A binder for this site on a bacterial response regulator had to cover a hydrophobic patch while accommodating the acidic side chains around it. Isoleucines, a methionine and a leucine lay exposed on helices, flanked by glutamates and an aspartate, and an adjoining loop offered backbone for hydrogen bonds. The starting binder was a nanobody of 125 residues.

Target sequence: MKKVLIIEDEKDIAEIIKMSLELEGFKIETALNGFEGLEKIESFGPDIIVLDIIMEGMDGMTMKKRMKKDIPVIVASACDKATRTKIESEIKVNSWLEKPFEIDELVNEVKLLTGGK

Starting nanobody: QVQLVESGGGVVQPGRSLRLSCAASGSISYIRFMGWYRQAPGKQRELVASIDIRSGSINYADSVKGRFTISRDNSKNTMYLQMNSLKPEDTAVYYCYALQFKGPRPNVKDAKPYWGQGTQVTVSS

Backbone model:
């Protein structure tokens, strides 16, 4: 059973994503900011991270730079491709989901990057 | 709006069966997922069983596989959970759940969850 960590500061959105992935057989934890995200990377041991890169507190970009483990990251963002190019010059991003996105798009990306479990 | 009404809970001895029902009413178009969650005292809410209304795909928690069966009666807009071989560990409040979208495209920003009030299941001797 693959484990997904969702890092999203909007609680209602995080819950919708969590419930949708649970219905697909994944084990889910959520974090509302980068500090909680870093803690749960150690305690939960996720196989993949879904990250909102712009959050209050420790932003997702800073969190990714502080990660000590090489875990695949899907970034959910509304930014344009010039901004994406700049971000990718600073951190490794395994996949992008452009907001607003459909839940099926997220589920498919998680399955692709985790080998379908 | 969507309203979900659970029924069928009760007190039973280990090894017995119960059947829970969840009747959905109101504006039920574009409900994509329905299912059952449960919460025991002092524990986090956990998924028990779910169905993807569009595809018919069903998922069960490992702890209930082979003992519980989820099903639907489309003519009554009612979902069921048949719970066989009940154990004391199954004691919890069981919540019916639905996730509705605004249309055929399931945009996360448009998703709206609905919960029933819950029905108590107690398995004890």

All structures and binding effects were computed, and none was measured. Residues are numbered sequentially along each chain, without an antibody numbering scheme.

In the starting model, the binder's CDR3 covered target I13, I16 and M19 and made backbone hydrogen bonds to target F101 and I103. Binder F33 and S50 rested on target L23. Binder arginines met the acidic rim, with R32 and R54 paired to target D104, R45 to target E15 and R105 to target E102. Each round made one replacement in the baseline, meaning the best design up to that point.

Round 1 tried N107R in CDR3, and the variant was predicted to associate with the target more readily than the starting design. The asparagine had only grazed target F101 and E102, and the arginine did the same, while the neighbouring binder V108 gained a contact with target I16. A positive charge may have suited the acidic surroundings, or the loop may have settled differently, but no new salt bridge explained the gain. N107R was carried forward.

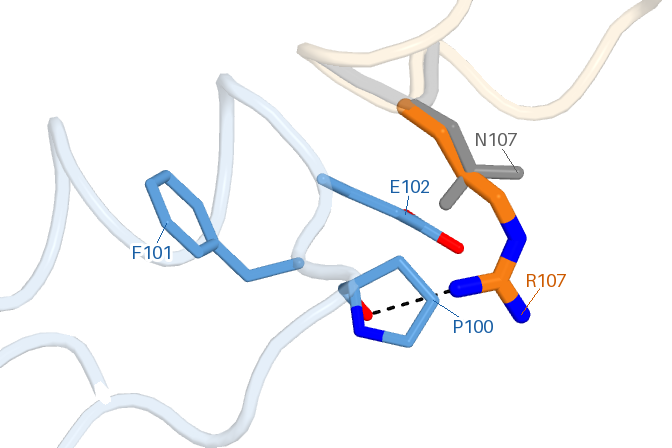
N107R beside target P100, F101 and E102, with the old side chain in gray, the new one in orange and target residues in blue. The close-ups each come from a single predicted structure, whose polar contacts are dashed; some don't hold up in repeat predictions, and the text doesn't count them.

Round 2 made P113L in CDR3, a computed gain for binding. The proline had rested on target I16, whereas the leucine lay against target M19, and binder V108 gave up its contact with I16. The likely benefit was a longer aliphatic side chain that could reach the methionine, although removing proline also frees the backbone. P113L joined the baseline.

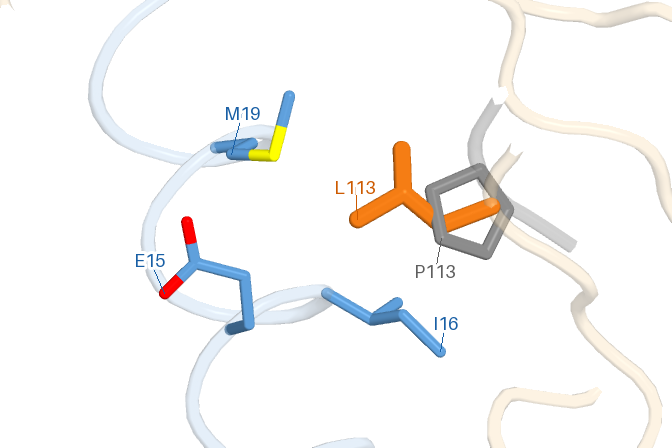
P113L with target E15, I16 and M19.

For L113I in round 3, the modelled verdict was that binding held about steady. The isoleucine kept the leucine's contact with target M19 and added target E15 and I16. Either isomer apparently served to cover the methionine, and touching more residues brought no clear advantage. The baseline kept L113.

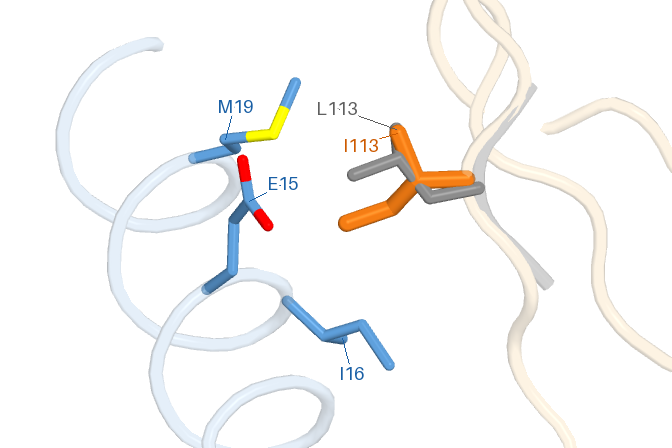
L113I with target E15, I16 and M19.

Following F101L in CDR3 in round 4, the binder was expected to bind far less tightly than the baseline. Its phenylalanine had leaned on target I103, which the leucine scarcely reached. Binder P106 also lost its packing against target E102 and I103. New contacts from binder R107 to target P100 and from binder V108 to target I16 did not compensate, which suggested that the ring helped seat this part of CDR3. The replacement was dropped.

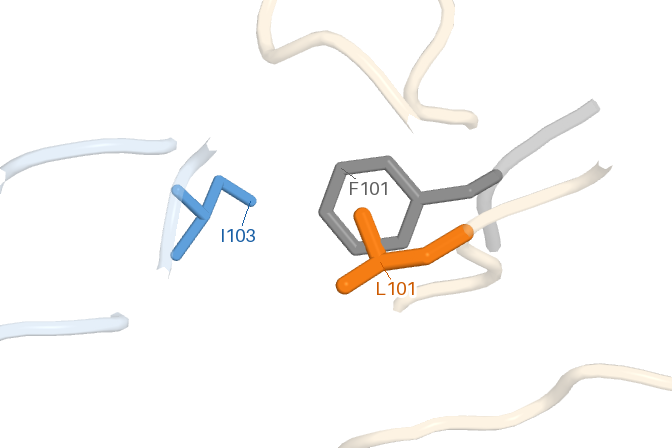
Binder F101L with target I103.

With F101Y in place in round 5, the binder was predicted to hold the target far more weakly than the baseline did. The tyrosine only brushed target I16 and I103, where phenylalanine had packed against I103, and binder F33 lost a contact with target S20. Aromatic character was therefore not sufficient. The added hydroxyl may have been too bulky or too polar for a place among isoleucines, and the binder kept F101.

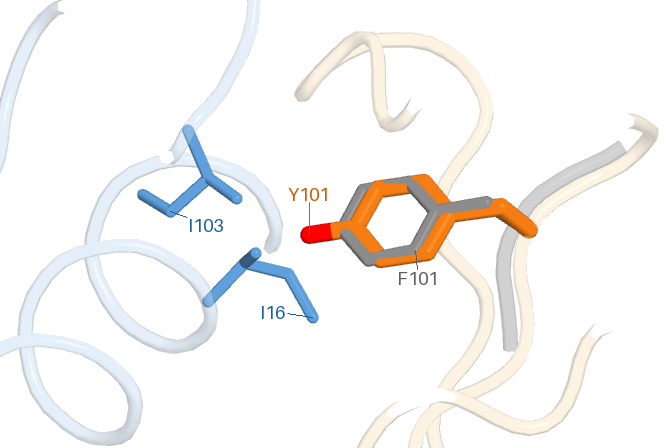
Binder F101Y with target I16 and I103.

In the R105H variant of round 6, computed recognition of the target was about equal to the baseline's. This CDR3 arginine had lain along target E102 and formed a salt bridge with it. Histidine kept the packing and offered a hydrogen bond instead, which seemed an adequate exchange at the polar edge of the site. R105 stayed.

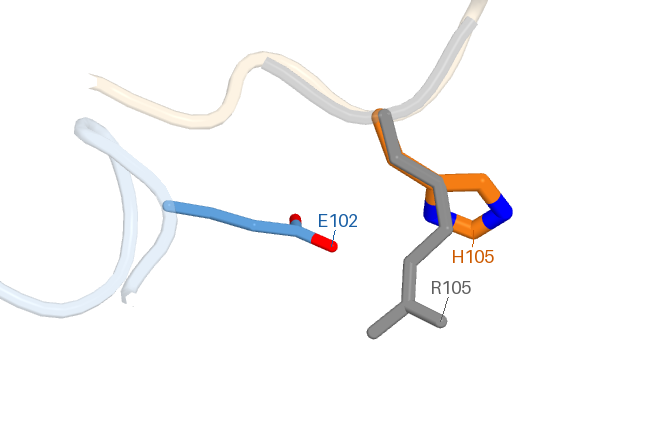
R105H with target E102.

Round 7 tried V108L in CDR3, giving a variant modelled to associate about as readily as the baseline. The valine had sat against target I13, F101 and I103. Leucine kept the first two and exchanged I103 for I16 and I17, while the backbone hydrogen bond to target F101 survived. This hydrophobic surface appeared to accept either side chain, and V108 remained.

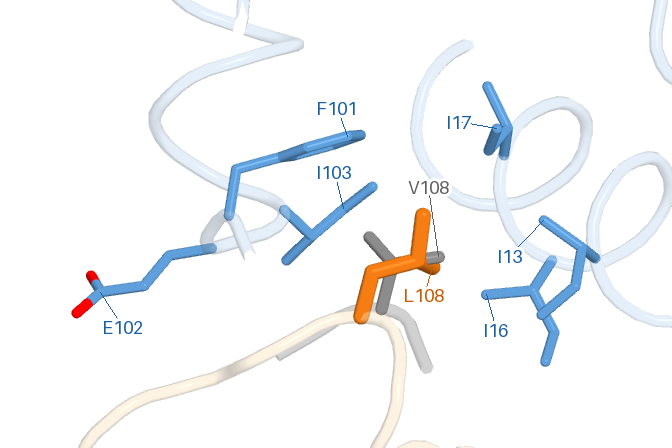
V108L with target I13, I16, I17, F101, E102 and I103.

Round 8 made F101M in the binder, a large predicted loss for binding. Methionine preserved the contact with target I103, but binder R105 no longer packed against target E102, nor binder P106 against E102 and I103. Binder R107 and V108 gained contacts with target P100 and I16, respectively. Reaching I103 was thus not enough, and a flexible chain probably could not support the loop as the rigid ring did. The baseline was unchanged.

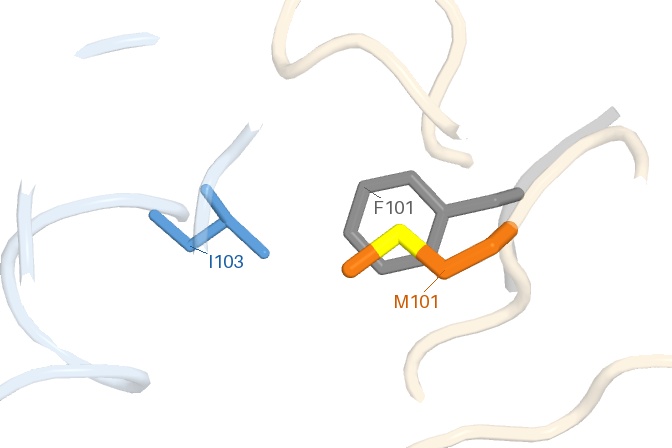
Binder F101M with target I103.

For K109M in CDR3, in round 9, the computed verdict was little change in binding. The lysine had rested on target P100, and methionine extended that contact to target I13, K99 and F101. The contacts did not explain why the wider coverage earned nothing. K109 was retained.

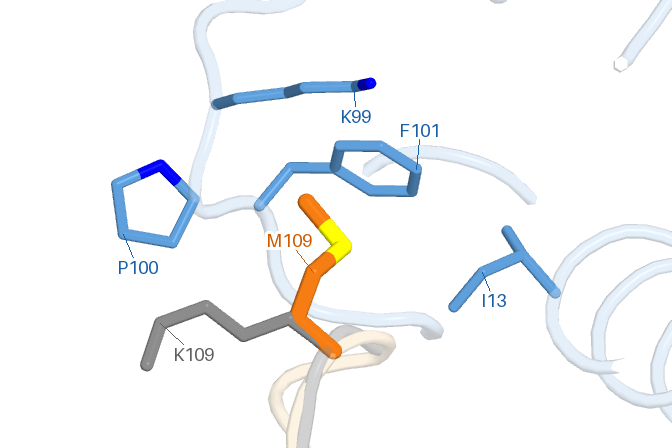
K109M with target I13, K99, P100 and F101.

After D52E in CDR2 in round 10, the binder was expected to grip the target much less tightly. The aspartate had sat against target L23, despite lying near the like charge of target E24. Glutamate made no lasting contact, binder F33 lost target S20, and binder R54 lost its salt bridge to target D104. Since the charge was unchanged, the extra length probably disturbed the arrangement of CDR1 and CDR2. The replacement was set aside.

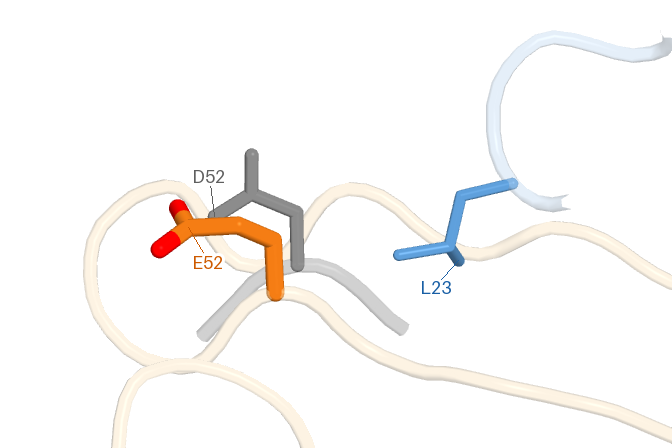
D52E with target L23.

With R105Y in place in round 11, the binder was predicted to bind about as well as the baseline. Tyrosine still lay against target E102 but could not form the arginine's salt bridge. Together with the histidine result, this suggested that covering the glutamate mattered more than pairing with its charge. R105 again stayed.

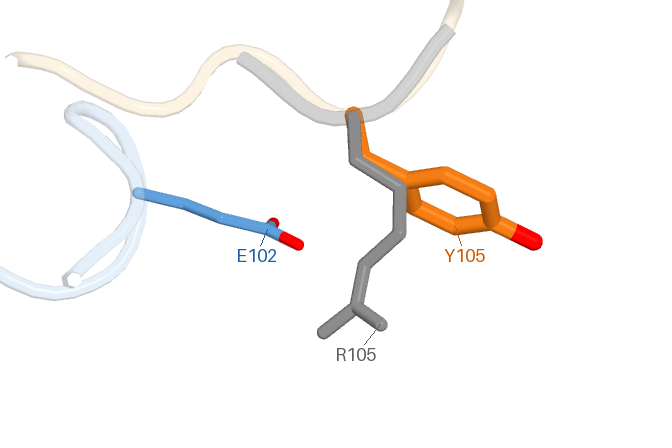
R105Y with target E102.

In the A111V variant of round 12, modelled recognition was far poorer than in the baseline. This CDR3 alanine had sat against target I16. The valine variant could not be placed reliably on the target, so its contacts could not be read. One possibility was that a branched side chain did not fit where the loop ran close to the helix. A111 was kept.

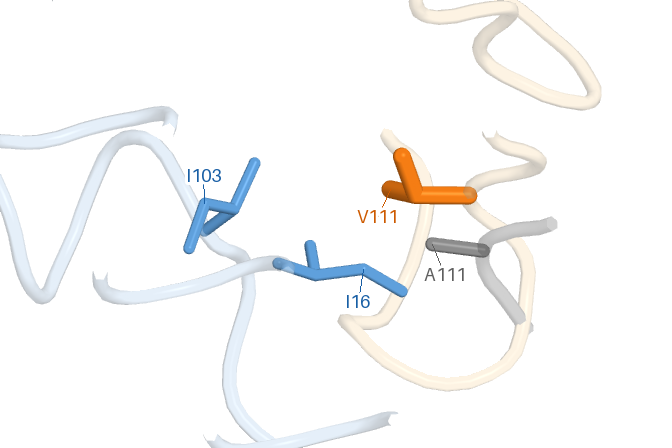
A111V with target I16 and I103.

Round 13 tried F101A in the binder, and the variant was predicted to associate less readily than the baseline. Alanine hardly reached target I103, and binder P106 lost its packing against target E102. Binder R107 gained contacts with target P100 and F101, and binder V108 with target I16. The loss was smaller than with leucine, tyrosine or methionine, perhaps because an empty space cost less than a poorly fitting side chain. The phenylalanine stayed.

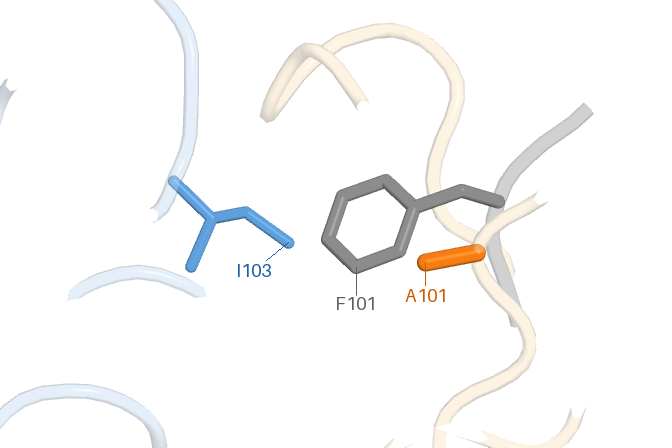
Binder F101A with target I103.

Round 14 made D52V, a large computed loss for binding. Like glutamate, valine gave up the aspartate's contact with target L23 and found no stable partner. The contact of binder F33 with target S20 and the salt bridge from binder R54 to target D104 disappeared again. Removing the negative charge near target E24 thus brought no net benefit, and the short aspartate may have been organizing its neighbours. D52 remained.

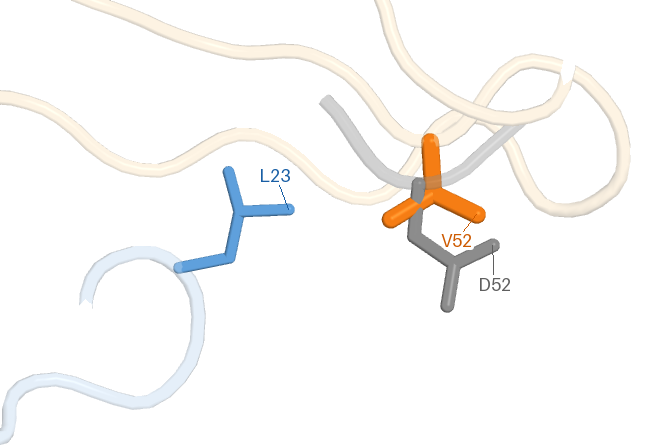
D52V with target L23.

For L99I in CDR3, in round 15, the predicted verdict was improved binding. Both side chains rested on target I16, and the differences appeared nearby: binder F33 gained target I103, binder V108 gained target I17 and binder L113 gained target I16. Branching closer to the backbone may have let the surrounding residues settle more fully onto the hydrophobic patch. L99I was carried forward.

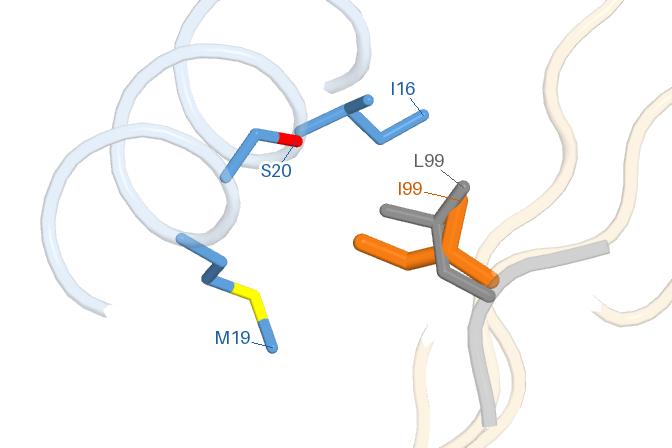
L99I with target I16, M19 and S20.

The best design combined L99I, N107R and P113L. It was predicted to bind far better than the starting nanobody, and its interface was modelled with confidence.

Final nanobody: QVQLVESGGGVVQPGRSLRLSCAASGSISYIRFMGWYRQAPGKQRELVASIDIRSGSINYADSVKGRFTISRDNSKNTMYLQMNSLKPEDTAVYYCYAIQFKGPRPRVKDAKLYWGQGTQVTVSS

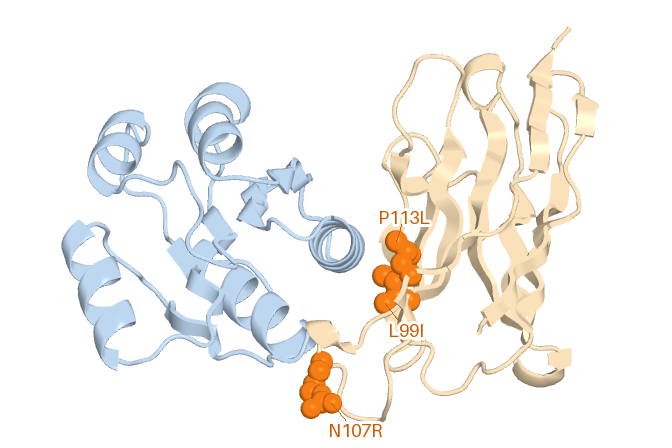
The whole final complex, with the target in pale blue, the binder in pale orange and the side chains from L99I, N107R and P113L as orange spheres.

The predictions favored a binder that covered target I13, I16, I17, M19, L23 and I103 with closely fitted side chains, while binder P106 and V108 hydrogen-bonded to the backbone of target I103 and F101. In the binder, they preferred isoleucine over leucine at 99, phenylalanine at 101, a small alanine at 111, and leucine or isoleucine at 113, which shared target M19 with binder Y37, Y97 and W115. Toward the rim, they favored arginine at 107 and aspartate at 52, with binder R32 and R54 paired to target D104.

Binder positions 105, 108 and 109 tolerated the replacements tried, although extra contacts there brought no predicted gain. The changes to avoid were replacing the binder's F101, even with tyrosine, enlarging A111 to valine, and exchanging D52 for a longer acid or a branched hydrophobic residue, however unfavorable its charge looked beside target E24.